Client: The site on this FAS1 domain-containing protein from Bacteroidales mixes basic, acidic and oily side chains. How does a nanobody cover the oily ones without stranding a charge?

Target: MKKIAKQIKGWMTILIFMLSVSSCIQDNFWYSGVSNGKFDGSLLEYLEAPGHSYNWDSTALMVRHAGEEIVRIFEGNDPDLKEITFFGPTNHSIRRYMLEKGIKRVTDMDPTWCAAQLKRHIVKGKIYRDDVPAGKPATSGAAVGEGGKDYTTLAGNRIHLYTYKTDYNGVAEMGPVTLFGSSLDSPFGVKNFEELASTNIEPNNCVVHSLGYDFTLGNM

Starting nanobody: QVQLQESGGGLVQPGGSLRLSCAASGFTVRDYYMNWVRQAPGEGREWVSSITPGGGKTYYADSVKGRFTIARDNVKNTLYLLMDSLKSDDTAVYYCARDAQGDYDDDGDLFSWGQGTQVTVSS

Predicted structure:
Amino acid sequence: MKKIAKQIKGWMTILIFMLSVSSCIQDNFWYSGVSNGKFDGSLLEYLEAPGHSYNWDSTALMVRHAGEEIVRIFEGNDPDLKEITFFGPTNHSIRRYMLEKGIKRVTDMDPTWCAAQLKRHIVKGKIYRDDVPAGKPATSGAAVGEGGKDYTTLAGNRIHLYTYKTDYNGVAEMGPVTLFGSSLDSPFGVKNFEELASTNIEPNNCVVHSLGYDFTLGNM
Amino acid sequence: QVQLQESGGGLVQPGGSLRLSCAASGFTVRDYYMNWVRQAPGEGREWVSSITPGGGKTYYADSVKGRFTIARDNVKNTLYLLMDSLKSDDTAVYYCARDAQGDYDDDGDLFSWGQGTQVTVSS
């Protein structure tokens, strides 16, 4: 009886939240990285929000596993980091790393390493896609292409960002403006993010750019 | 009980082809991220390929792009890795792995693994 009552309470809580989220579910159509990605809550609340588990539940767990300093930053409670940009490894990025290492659970990763990795993904200040200078992909033999800008993370590693217009229907530079990045100081050499997925997600005092699904944690 | 069993490995010459199979039971392959991971002798594991739930997107490591194809047969509940233009560097034990994707077991383990199948590319 107590187990059944607990399940009923859980489903009623989910049902009440689902009814509240019904209007928020309508907002999910513009969540595809177009225009209004605002979220009323901290970065950590964003990662843990109901409906975000598919992309962010392992990332959120990694943040909590990394310890109090990281949790404070992601809660928006670090007085020296009033505004940040998070280049977020999604669940897919974390799980690739775990598959390569034979790690079964996020909480089996080393918490000091998790904290160090997360700092490699954070830049002080807000960086919106449209703030990033136009640039071009690197040509053969070069680390970065023309244009763009380098940004330094909390860990001191560099991220090169550029915006790029692709072709549309065979007409040069008529396609959508897309944000691209490169990790210049990866332990594995320069690592490109061929295209950042979902950009300009805005929790309180934060901008989130989601890393593409083929990025592997540890490559920043 | 979630179970994964790989097969189809073997000895093949450079430039040859193989098809690996991963027969699944205890879950529906279509509903999960499914992965191929390999481990060469004396090396760490290397992610090879993934396929999304429903099969909408596939992803490949740079080392195998254009040569390997991940696929599944939902009727047979089986994951495949079609390997073409094989090189000596592809010699490894190949594992399939299911990502739990919110259906964690009691301990929060994210992956169920098969036992692996040996692929050897040698002249």

Consultant: Substitutions offer clues, though every structure and effect here is a model's prediction, untested by experiment. Residues are the binder's unless I call them the target's.

Client: Does Y33E/D106E gain affinity?

Consultant: Yes, predicted affinity improves greatly, making this the baseline. In CDR1, Y33 hydrogen-bonds to target Y54 and H92; E33 bonds to target H92 and Y213. The pose shifts, bringing CDR3's Y104 against target S58 and L61. Position 106 has no steady contact either way, but neither substitution is tested alone.

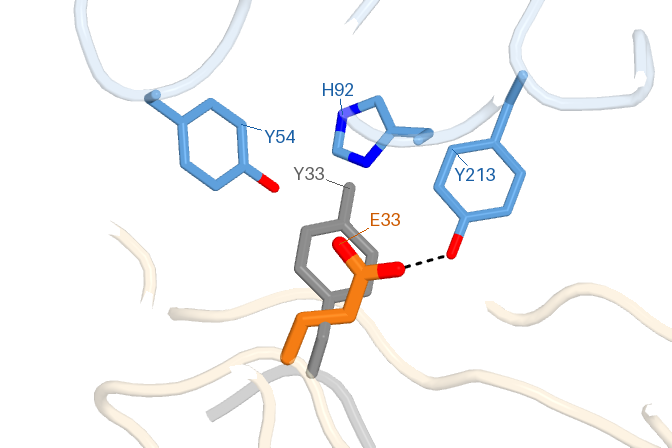
Y33E beside target Y54, H92 and Y213, with the old side chain gray, the new orange and target residues blue. These views use one predicted model apiece and draw its polar contacts as dashes; only those that persist from model to model count as bonds in the text.

Client: What affinity change is expected for S50L/Y59L/L110E?

Consultant: None to speak of, so the baseline stays. E110 keeps leucine's contacts and adds a salt bridge to target R95, but positions 50 and 33 lose hydrogen bonds to target Y213 as the pose moves. Gains and losses may cancel.

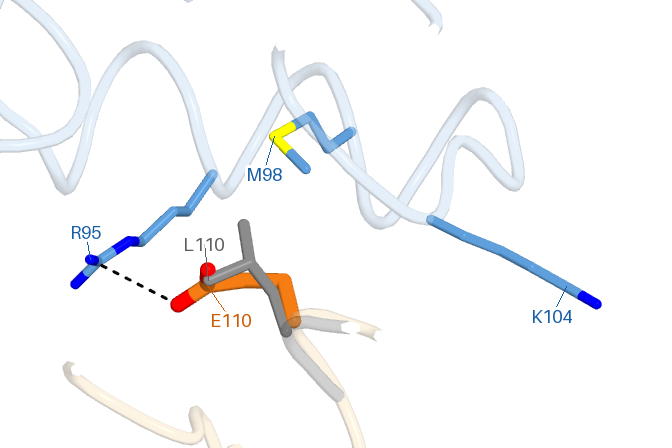
L110E near target R95, M98 and K104, with the old binder overlaid on the new pose.

Client: Is Y59F/A97G/D99S bad news for binding?

Consultant: Yes, very bad in the prediction. No reliable pose emerges, so the new contacts are unknown. Serine cannot replace D99's salt bridge to target R95, which is one possible cause.

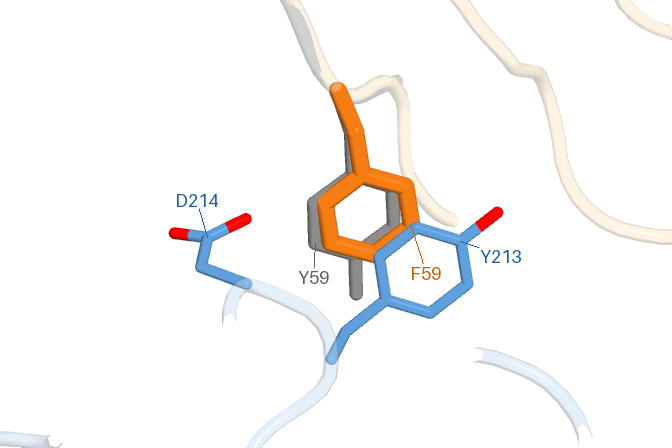
Y59F overlaid on the earlier pose, near target Y213 and D214.

Client: After Y59M/Y104W/G108Y, does it bind more or less avidly?

Consultant: More avidly, the model suggests, and this becomes the baseline. W104 keeps tyrosine's contact with target D57, trading target S58 and L61 for packing and a backbone hydrogen bond at target E48. M59 still lies against target Y213, while Y108 only grazes the surface. In the shifted pose, framework K65 pairs with target D214.

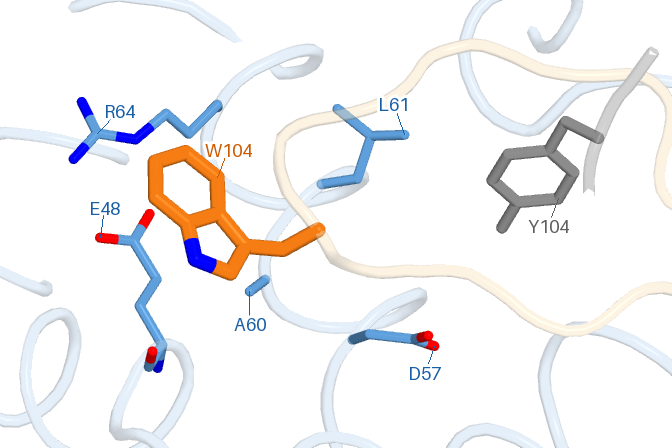
Y104W near target E48, D57 and L61, with the old binder overlaid on the new pose.

Client: Rate Q101D/Y108G as positive, negative or null for affinity.

Consultant: Strongly negative, by prediction. Position 101 has no steady contact before or after, and 108 stays marginal. The pose moves, and D109's salt bridge switches from target R105 to target K104, but the contacts hardly explain so large a loss.

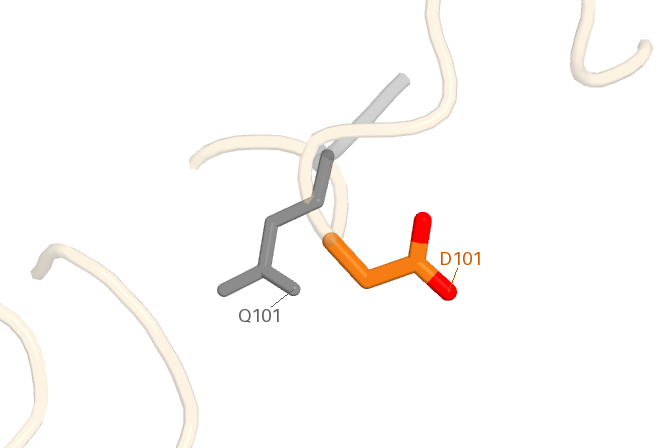
Q101D, with no target residue near enough to draw.

Client: How does A100S/Q101P/W104Y look for binding?

Consultant: Unremarkable, with modelled binding about level and the baseline retained. S100 preserves the backbone hydrogen bond to target R95. Y104 still meets target E48 and D57 without tryptophan's hydrogen bond, while G102 gains one to target D57, perhaps compensating.

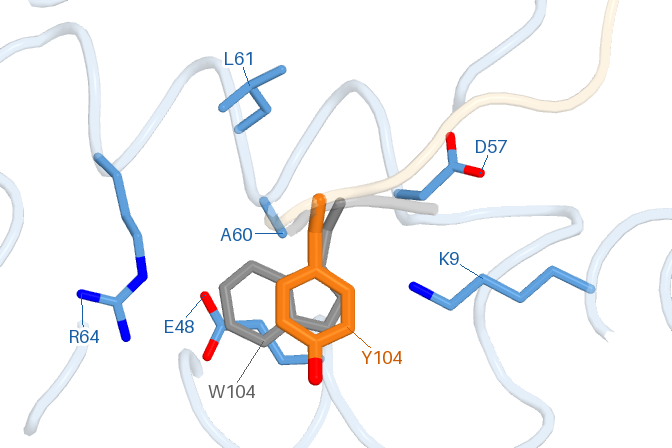
W104Y near target E48, D57 and L61.

Client: Does K57Y/D103Y/F111W gain affinity?

Consultant: No, predicted affinity falls sharply, with no dependable pose. In the baseline, K57 rests against target Y213, D103 brushes target D57, and F111 nestles among target R95, M98 and L99. Tryptophan might be too bulky there, though the other substitutions could share the blame.

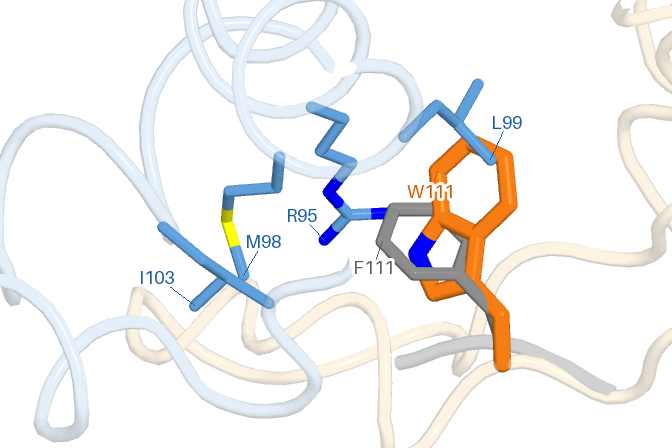
F111W overlaid on the earlier pose, near target R95, M98 and L99.

Client: What change is expected for A100D/F111R?

Consultant: A large predicted decrease, again without a trustworthy pose. Arginine would put a positive charge where phenylalanine covers oily residues beside target R95, a likely mismatch. The effect on position 100's backbone bond to that residue is unknown.

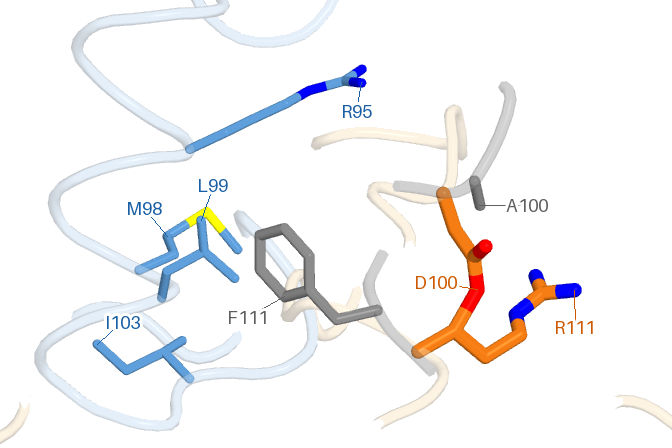
A100D/F111R overlaid on the earlier pose, near target R95, M98 and L99.

Client: Is Y108F/F111I bad news?

Consultant: Yes, computed binding is far weaker. Position 108 remains peripheral. I111 keeps target L99 and reaches target K104, but leaves target R95 and M98. The shifted binder also loses contacts with target Y213 and D214, so hydrophobicity alone may not replace phenylalanine's shape.

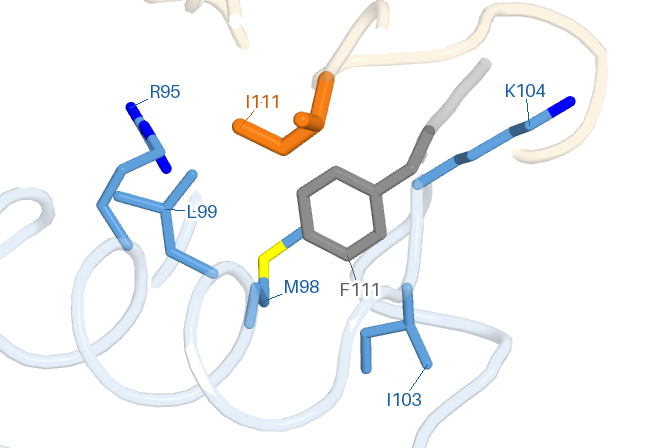
F111I near target R95, M98, L99 and K104.

Client: After E106Q/D109W, is binding more or less avid?

Consultant: Less avid, in the model. Q106 loses a faint touch on target L61. W109 gives up the salt bridge to target R105 and takes over L110's contacts with target M98 and K104, apparently displacing a neighbour for little return.

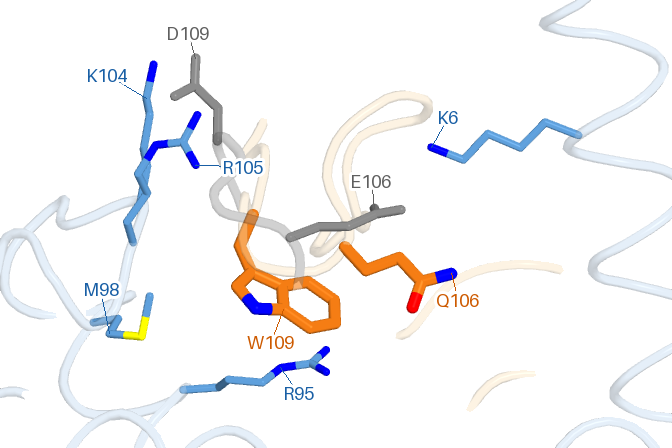
E106Q/D109W near target R95, M98, K104 and R105.

Client: How would you rate M59Y/G102S?

Consultant: Positive for predicted affinity, and both carry into the baseline. The restored CDR2 tyrosine meets target Y213, as methionine does. K57 leaves that ring, but E33 and S50 now press against it, and E33 regains its hydrogen bond there. S102, like glycine, only skims target D57. A better fit around target Y213 may explain the gain.

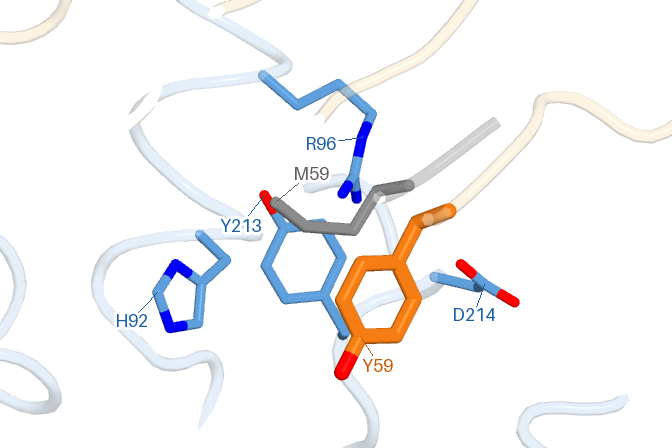
M59Y near target H92, R96, Y213 and D214.

Client: How does E33P/W104R look?

Consultant: Very poor; modelled binding deteriorates steeply. Proline forfeits E33's hydrogen bonds to target Y54, H92 and Y213. Despite its complementary charge, R104 scarcely reaches target D57, which tryptophan both covers and bonds to. The pose shifts, and D99 and D103 lose their salt bridges to target R95.

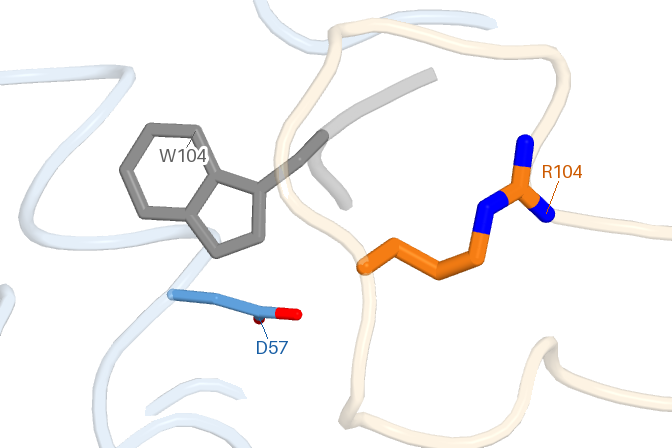
W104R near target D57, with the old binder overlaid on the new pose.

Client: Does Q101L/S102Y gain affinity?

Consultant: No, it reduces predicted affinity. L101 adds a backbone bond to target R95, and Y102 settles against target S53 and Y54. However, E33 loses its bond to target Y54, and D103 its bridge to target R95. Those polar contacts may be worth more.

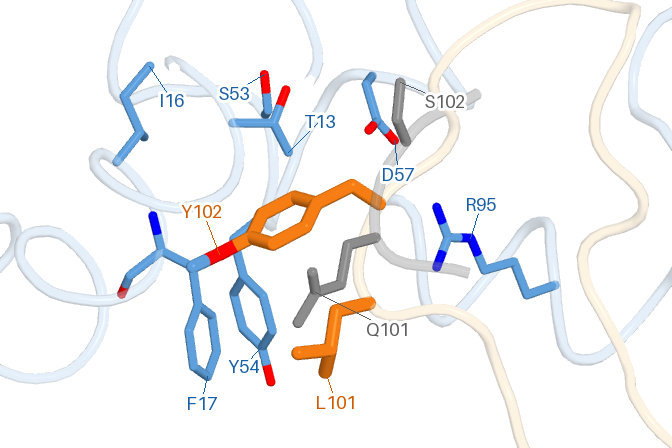
Q101L/S102Y near target S53, Y54, D57 and R95.

Client: What change is expected for N35H/D105S?

Consultant: Essentially none is predicted, so the baseline stands. H35 touches target L99 as asparagine does. S105 lets go of target K6, and D103 of target D57 and S58, suggesting that these contacts are dispensable here.

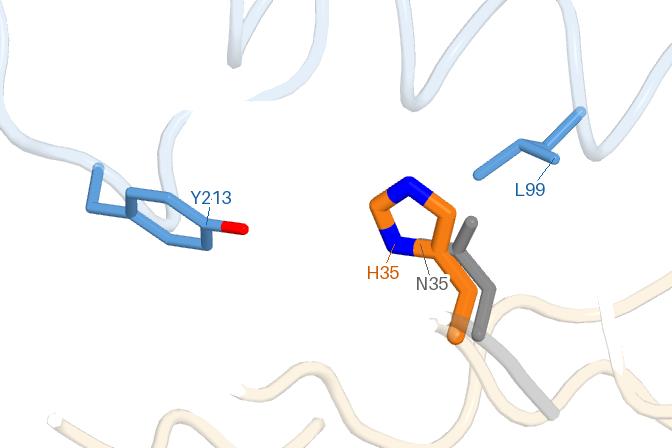
N35H near target L99 and Y213.

Client: Is D105K/D109W bad news?

Consultant: Yes, expected binding drops severely. K105 loses the contact with target K6, W109 loses the bridge to target R105, and E33 loses bonds to target Y54 and Y213 as the binder moves. Removing two acids and adding a lysine probably suits this basic patch badly.

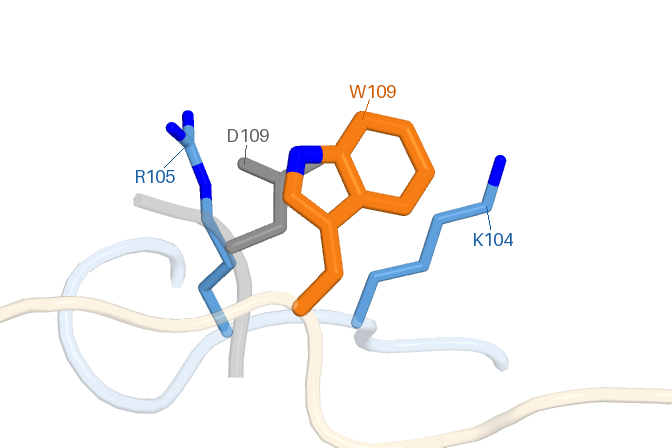
D109W near target K104 and R105.

Client: After T52F/D107W, is binding more or less avid?

Consultant: Far less avid, by prediction. F52 packs against target H92 and Y213, where threonine makes little contact. W107 exchanges a backbone bond to target R105 for contact with target K2 and K6. E33 loses its bonds to both target tyrosines, so the added bulk may push the binder out of position.

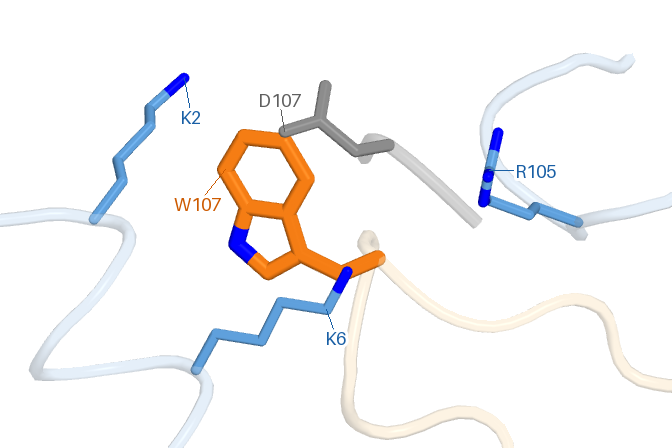
D107W near target K2, K6 and R105.

Client: Which design ranks best overall?

Consultant: The one carrying Y33E/G102S/Y104W/D106E/G108Y, predicted to bind far better than the start.

Its sequence: QVQLQESGGGLVQPGGSLRLSCAASGFTVRDYEMNWVRQAPGEGREWVSSITPGGGKTYYADSVKGRFTIARDNVKNTLYLLMDSLKSDDTAVYYCARDAQSDWDEDYDLFSWGQGTQVTVSS

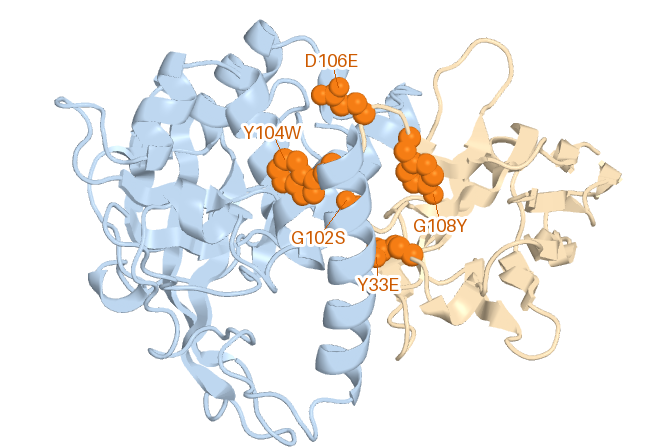
The final complex, target pale blue and binder pale orange, with side chains that differ from the start as orange spheres.

Client: So what does this target want?

Consultant: The predictions favor a hydrophobic centre with polar contacts around it, although grouped substitutions leave individual roles inferred. L110 and F111 cover target R95 and M98, while F111 and framework V37 and W113 meet target L99. Every design replacing F111 fares far worse.

Around that centre, they favor glutamate at 33 to accept hydrogen bonds from target Y54, H92 and Y213, tyrosine at 59 against target Y213, and an aromatic at 104 beside target D57. Acids at 99 and 103 pair with target R95, another at 109 with target R105, and K65 with target D214.

They argue against positive charge at 111, tryptophan at 109, and bulky additions that gain packing at the cost of E33's hydrogen bonds or those salt bridges.